Mutational analysis of a minibinder against an Actinoallomurus DUF3558 protein

The target is a DUF3558 domain-containing protein from Actinoallomurus.

Target sequence: MNTRSQARFKHAPAGCWLLSQAQVQVYVPGAGSESSLEGAACTWEKATGDDGAGRVHVYVETFDRSTVKDAKDQYEIRRRQADEPGTTIIPLSIGDESFMACSASKGSAGSCESYTRLSNQVFRVEFESFEVRNVRDPASVVRTLTAQAAQHLSQAGR

Starting binder sequence: MENLYRAFPGERGRKLHRYFAKAMGLDEETEKELFEYFLEFFRENPEKYDEALDRKLKEAARAFFEEKFGDFGDRIRREFLKYVFRLL

Backbone model:
């Protein structure tokens, strides 16, 4: 029997809790947090560029599960969902298992999102910029924010 | 969740669909058409979610969203499925 299969968390924290304002501020300066999905998700978004036509956002979403099996199932669904043409999948060494999916679209510097499982919890981190010239690499941003969110989640499960 | 046949038309499924439609800027007629199409799909496929149902759902979604939205449909389709999969 694998004791690491036992559920570590009673509930997921709120999405806005997984990343601090200071951590997100680095990438989306001046944006306040906006909670959605009854607390499971959080968005920080700001218009950018001279005319305000660009946008930059960070999005976090939690998937509260009561068992490790249910969290693994959700993670695998998301991993399978990410396997789309035009998407690059990068495994991450964060949590119990993690991947990042990056794609580009016309008129965008690109977007990346990650999914990470830690015991019986899954969370998603997304960074997207619609600005023509984004000086930040979306993959680097998502990797950093994902690690920070995983650290916070790990501490919540005491 | 036992299966999407029960979850999608349930209280939580309807609420998530409203969130999705609002996020995508869908008008009321389109939101309803989309909901009714997949309600029928899940009625015809009432089993627990597995690889076969995943494949059928993705095929149906690709066809519907491509016909309804053309080139923009690919993004809307992916977002729709992310909201549906939250029910699992």
């Amino acid at each position: 029997m694998n004791t690491r299969s036992q559920a570590r968390f009673k509930h997921a924290p709120a999405g806005c809790w997984l990343l601090s304002q200071a951590q997100v501020q680095v990438y989306v300066p001046g944006a306040g947090s906006e909670s959605s999905l009854e607390g499971a998700a959080c968005t920080w978004e700001k218009a950018t560029g001279d005319d305000g036509a660009g946008r930059v956002h960070v999005y976090v979403e939690t998937f509260d599960r009561s068992t490790v099996k249910d969290a693994k199932d959700q993670y695998e669904i998301r991993r399978r969902q990410a396997d789309e043409p035009g998407t690059t999948i990068i495994p991450l060494s964060i949590g119990d298992e993690s991947f990042m999916a990056c794609s580009a679209s016309k008129g965008s510097a690109g977007s990346c999102e990650s999914y990470t499982r830690l015991s019986n919890q899954v969370f998603r981190v997304e960074f997207e910029s619609f600005e023509v010239r984004n000086v930040r690499d979306p993959a680097s941003v998502v990797r950093t924010l994902t690690a920070q969110a995983a650290q916070h989640l790990s501490q919540a499960g005491r | 969740m036992e299966n999407l046949y029960r979850a999608f038309p349930g209280e939580r499924g309807r609420k998530l669909h409203r969130y999705f439609a609002k996020a995508m800027g869908l008008d009321e007629e389109t939101e309803k058409e989309l909901f009714e199409y997949f309600l029928e799909f899940f009625r015809e496929n009432p089993e627990k979610y597995d690889e076969a149902l995943d494949r059928k759902l993705k095929e149906a979604a690709r066809a519907f969203f491509e016909e309804k939205f053309g080139d923009f449909g690919d993004r809307i389709r992916r977002e729709f499925l992310k909201y549906v999969f939250r029910l699992l």

All structures and binding effects described here are computed predictions, and none has been tested experimentally.

The first variant, L16S/R62K, changes binder residues in helices 2 and 4 that graze target L37 and E84, respectively. In this variant, the binder's predicted hold on the target is much weaker, and the starting design remains the incumbent, the best design so far. Neither new residue makes a steady contact, and the salt bridge from binder D54 to target R80 gives way to packing. Serine may remove hydrophobic support near L37, although the two mutations cannot be separated.

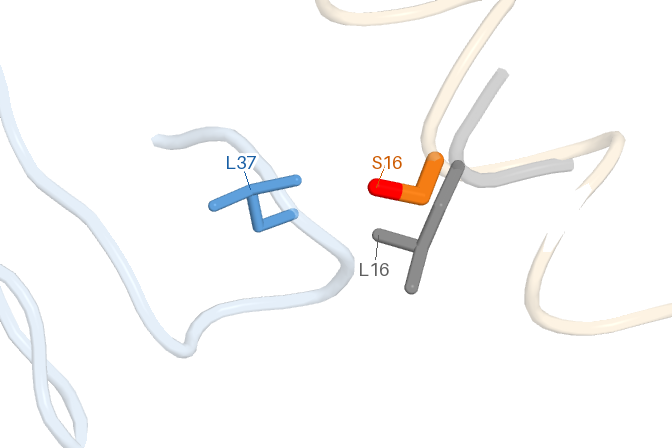
L16S beside target L37, with the old side chain in gray, the new one in orange and the target in blue. Throughout, dashed lines are the polar contacts of just the one model drawn; a bond that most other predictions lack is treated as absent in the text.

R62Q/R86K/L88R alters binder R62, the terminal L88 that rests on target I77, and R86 in helix 5. That arginine packs against target L37 and F63, forms a salt bridge with E61, and makes backbone-mediated hydrogen bonds with T62 and R65. For the modeled complex, the variant is a strongly affinity-reducing change and is discarded. No reliable binding position emerges, possibly because lysine cannot reproduce the hydrogen bonding of arginine's broad guanidinium group.

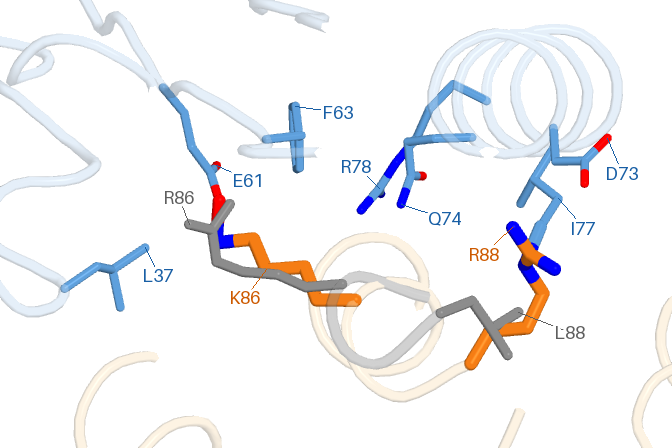
R86K and L88R with target residues including L37, E61, F63 and I77.

Y49F/K58G/K82Y replaces a loop tyrosine lying on target I77, a helix 4 lysine near target R80, and a helix 5 lysine that pairs with target E113 close to R124. This binder should bind far less avidly than the incumbent, which is retained. Its placement is uncertain, and loss of the charge pair with E113 is one plausible cause.

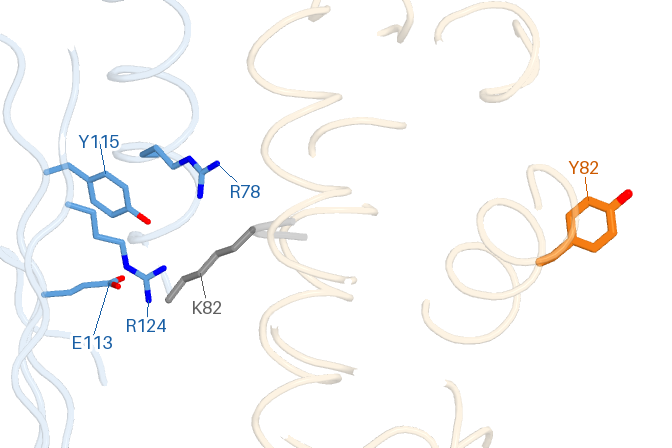
K82Y laid onto the earlier design's pose, with target R78, E113, Y115 and R124.

In E2K/Y19H/E51L, the helix 2 tyrosine being replaced lies against target L37, while the glutamates, in the N-terminal loop and helix 4, have no steady partners. The combination is expected to raise affinity and becomes the incumbent. Binder H19 keeps the L37 contact, K2 makes none, and L51 now packs against target R80. Leucine suits the aliphatic stretch of an arginine side chain, which may account for the gain, though no mutation is isolated.

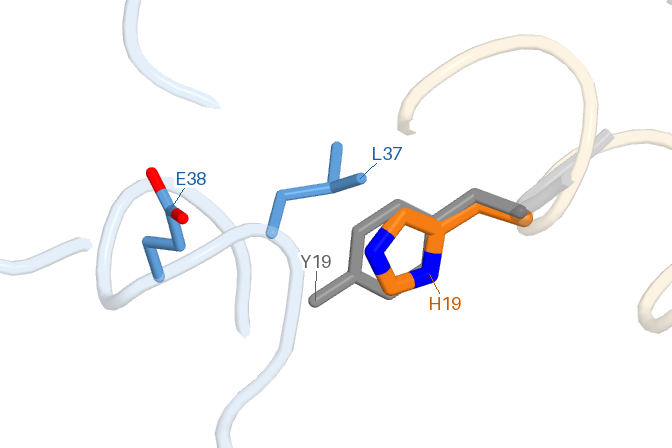
Y19H beside target L37 and E38.

A7L/R78K changes a helix 1 alanine with no steady target contact and binder R78 in helix 5, which packs and pairs with target E84 and has a backbone hydrogen bond to target Q81. Carrying both mutations, the binder is predicted to attach more firmly, and they are kept. K78 retains the packing and hydrogen bond but not the salt bridge, and L7 gains no partner. Binder D74 no longer sits near the like-charged target E84, but binder K2 approaches target R65, so the contacts offer no clear explanation.

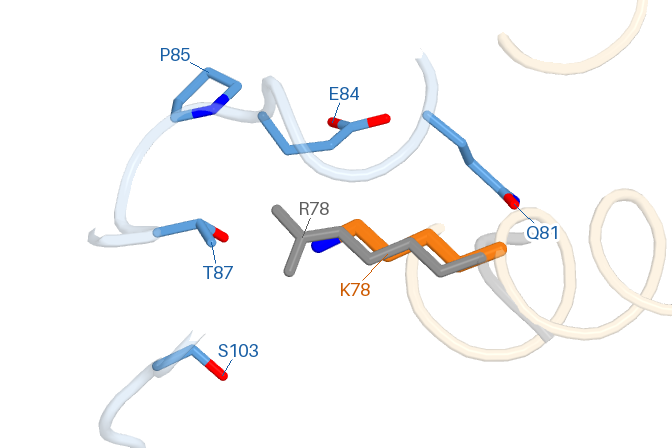
Binder R78K with target Q81, E84 and their neighbors.

L16N/Y83I alters residues of helices 2 and 5 that both brush target L37. In this variant, the modeled hold on the target is much weaker, and the incumbent stands. Both light contacts persist, while binder K78 loses its hydrogen bond to target Q81, and binder R75 and E79 approach like charges at target R55 and E126. Binder E79 also gains a salt bridge with target R124. These scattered shifts suggest altered packing of the binder's helices.

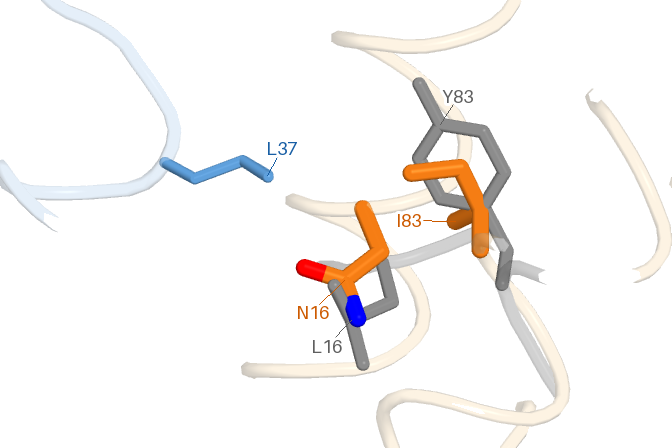
L16N and Y83I around target L37.

H19N/R86K changes two binder residues that lie against target L37, with R86 also engaging target E61 and its neighbors. The variant is computed to be a strongly affinity-reducing change and is dropped. The model yields no dependable arrangement of the complex. R86K is shared with an earlier large loss, which casts suspicion on it without clearing H19N.

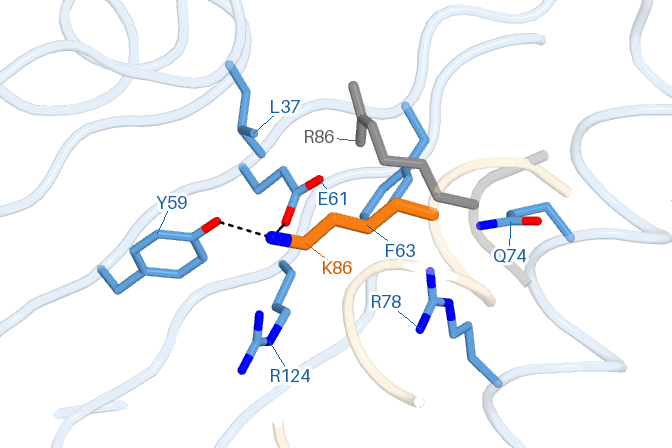
R86K with target residues including L37, E61 and F63.

D54P/K58V/K78P replaces the helix 4 aspartate paired with target R80, the lysine near that same arginine, and the helix 5 lysine contacting target Q81 and E84. This binder should bind far less avidly than the incumbent and is not retained. Its binding mode is unresolved. Proline lacks the backbone amide hydrogen that a helix needs, so both helices may be distorted.

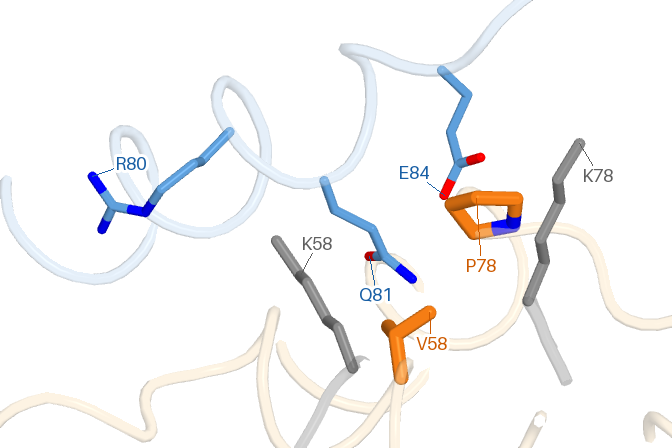
K78P and K58V laid onto the earlier design's pose, with target R80, Q81 and E84.

F85Q/R86K changes adjacent helix 5 residues: the arginine paired with target E61, and a phenylalanine that lies across target I77 and Q81 while its backbone bonds to Q74. The pair is expected to lower affinity sharply and is rejected. No contacts can be assigned with confidence. The variant probably gives up nonpolar packing and a polar network together.

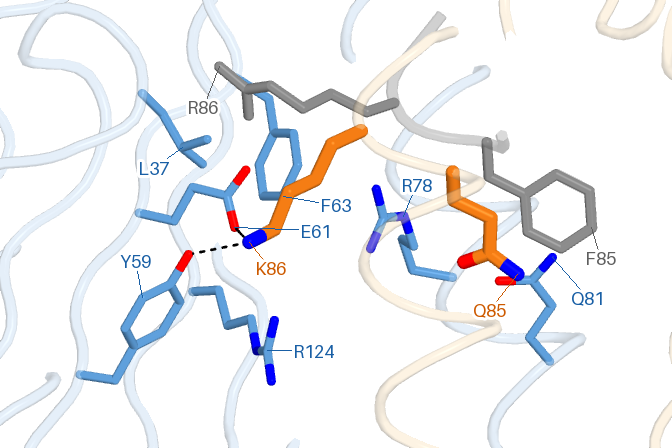
R86K and F85Q with target residues including L37, E61, F63 and Q81.

L81Q/R86V again alters binder R86, along with a helix 5 leucine that now only skims target Q81. Carrying these mutations, the binder is predicted to attach much less firmly, leaving the incumbent in place. It finds no well-defined position on the target. Valine is short and uncharged, so it presumably cannot replace the link to target E61.

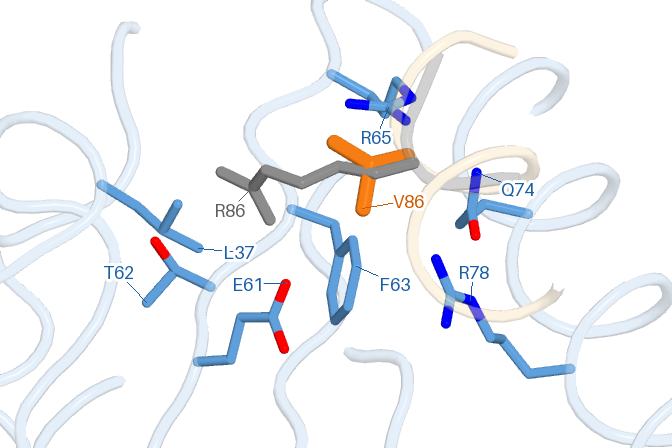
R86V laid onto the earlier design's pose, with target residues including L37, E61, T62, F63 and R65.

K2R/H19R puts arginine in place of the loop lysine near target R65 and the histidine resting on target L37. In this variant, the predicted hold is much weaker, and neither mutation is kept. The docking is too uncertain to interpret directly. A long cation may suit L37 less well than a tyrosine or histidine ring, and position 2 still carries the same charge as R65.

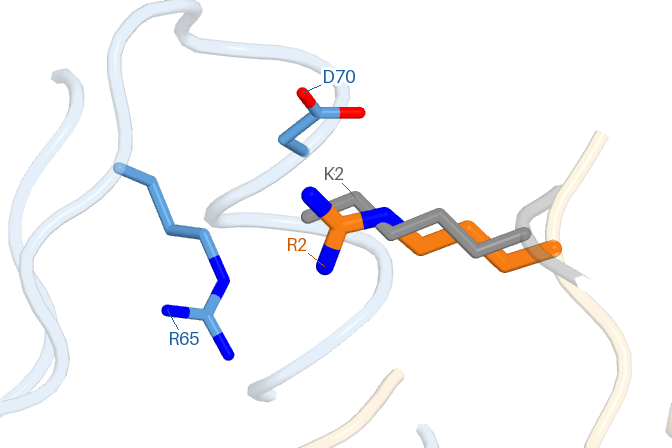
K2R with target R65 and D70.

K82R/F85W enlarges the lysine paired with target E113 and the ring lying on target I77 and Q81. For the modeled complex, this is a strongly affinity-reducing change, and the incumbent is retained. Binder R82 keeps the salt bridge but now presses against the like-charged target R124. W85 keeps its packing but loses the backbone hydrogen bond to target Q74, and binder D54 loses its salt bridge with target R80. The extra bulk may shift the way helix 5 sits.

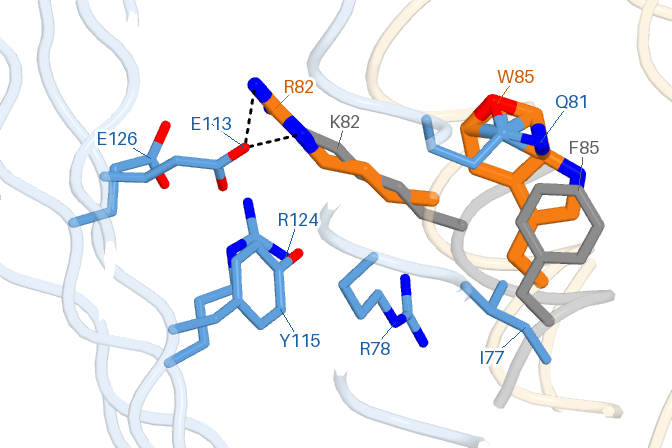
K82R and F85W with target residues including I77, Q81, E113 and R124.

K2D/L51E places acidic residues at the lysine near target R65 and the leucine against target R80. This binder should bind less avidly than the incumbent and is set aside. Neither acid finds a steady partner, and the salt bridge from binder D54 to R80 disappears. Because the loss occurs despite removal of the like charge near R65, it supports a useful role for nonpolar packing at position 51.

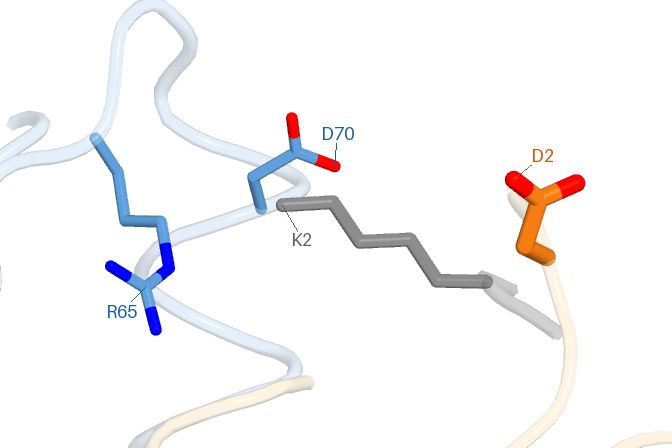
K2D with target R65 and D70.

L16W/F85Q changes the leucine at the edge of target L37 and the phenylalanine covering target I77 and Q81. The combination is expected to lower affinity greatly and is discarded. No trustworthy bound structure results. Glutamine is probably too polar a partner for I77, and tryptophan may not fit the space left by leucine.

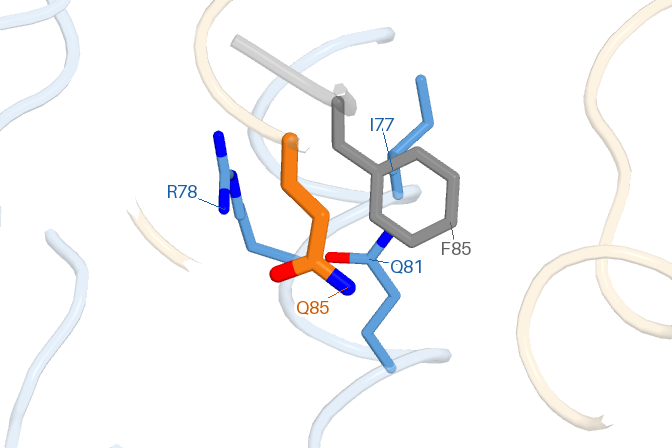
F85Q with target I77, R78 and Q81.

K78R/F85R restores the binder's original arginine beside target E84 and replaces the ring on target I77. Carrying this pair, the binder is predicted to attach much less firmly, so the incumbent stays. The model does not settle on an interface. A charge against the hydrophobic I77 is a likely cause, although the reversion may contribute.

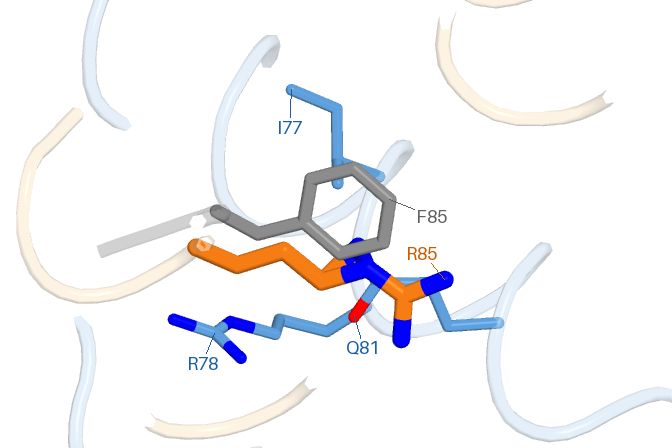
F85R with target I77, R78 and Q81.

D54E/R55K changes neighbors in helix 4, an aspartate paired with target R80 and an arginine with no steady target contact. In this variant, the binder's predicted hold is stronger, and it becomes the incumbent. E54 preserves the salt bridge, K55 has no steady partner, and binder K58 no longer lies close to R80. The longer glutamate may allow better pairing with less repulsion nearby, but its effect is not separated from that of R55K.

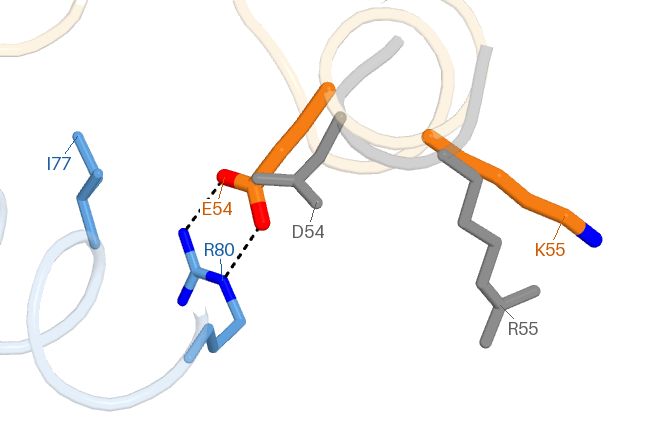
D54E and R55K with target I77 and R80.

E40D/F85L alters a helix 3 glutamate with no lasting target contact and the phenylalanine on target I77 and Q81. The variant is computed to be roughly affinity-neutral and does not displace the incumbent. D40 gains no partner, while L85 gives up the Q81 contact but keeps the I77 packing and the backbone hydrogen bond to target Q74. This suggests that position 85 needs a hydrophobic side chain of suitable size, which need not be aromatic.

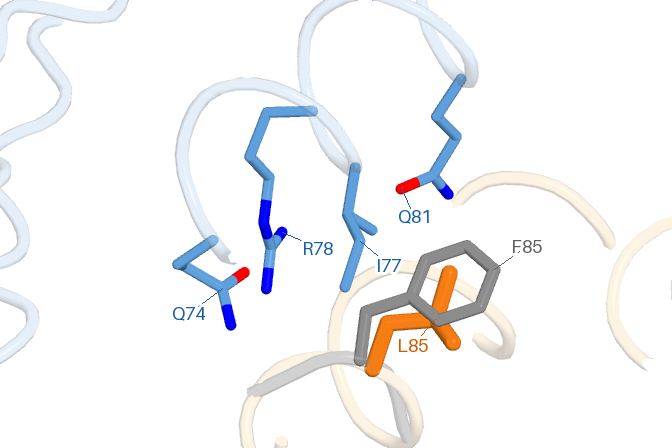
F85L with target Q74, I77, R78 and Q81.

L51I/R62A changes the helix 4 leucine on target R80 and an arginine that, in the incumbent, forms a salt bridge with target E84. This binder should bind about as avidly as the incumbent, which is kept. I51 only grazes R80 and A62 has no steady contact, while binder K58 gains packing and a hydrogen bond with target Q81. Those gains may offset the losses, or the salt bridge may contribute little.

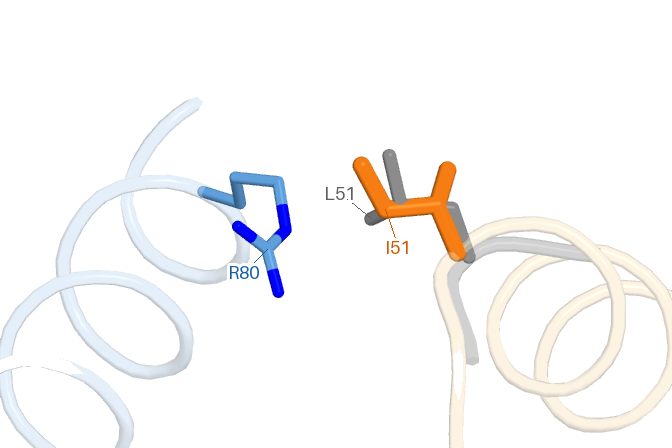
L51I beside target R80.

The best design overall carries E2K/A7L/Y19H/E51L/D54E/R55K/R78K. It is predicted to bind far better than the starting design, and its interface is modeled with confidence.

Final binder sequence: MKNLYRLFPGERGRKLHRHFAKAMGLDEETEKELFEYFLEFFRENPEKYDLALEKKLKEAARAFFEEKFGDFGDRIRKEFLKYVFRLL

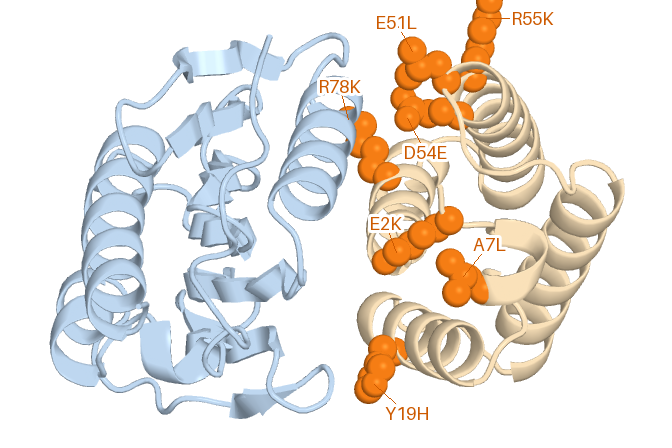
The final complex, with the target in pale blue, the binder in pale orange and the side chains that differ from the start as orange spheres.

The predictions favor an interface centered on binder helix 5, although every variant combines mutations and preferences at single positions are therefore inferred. Position 86 appears to need arginine, which pairs with target E61 and packs against L37 and F63. Position 85 favors phenylalanine or leucine against target I77, and position 82 favors lysine, paired with target E113 beside R124. Binder R77 and K78 engage target E84, and binder L88 adds packing on I77.

Around this core, the favored binder meets target R80 with a nonpolar residue at position 51 and an acid, preferably glutamate, at 54. In helix 2, it keeps K15 paired with target E38, and leucine at 16 and a ring such as histidine at 19 near target L37. The salt bridge from binder position 62 appears dispensable. The predictions argue against replacing binder R86, even with lysine, and against polar or charged residues at 85, added bulk at 82 and 85, substitutions at 16, and proline within the contacting helices.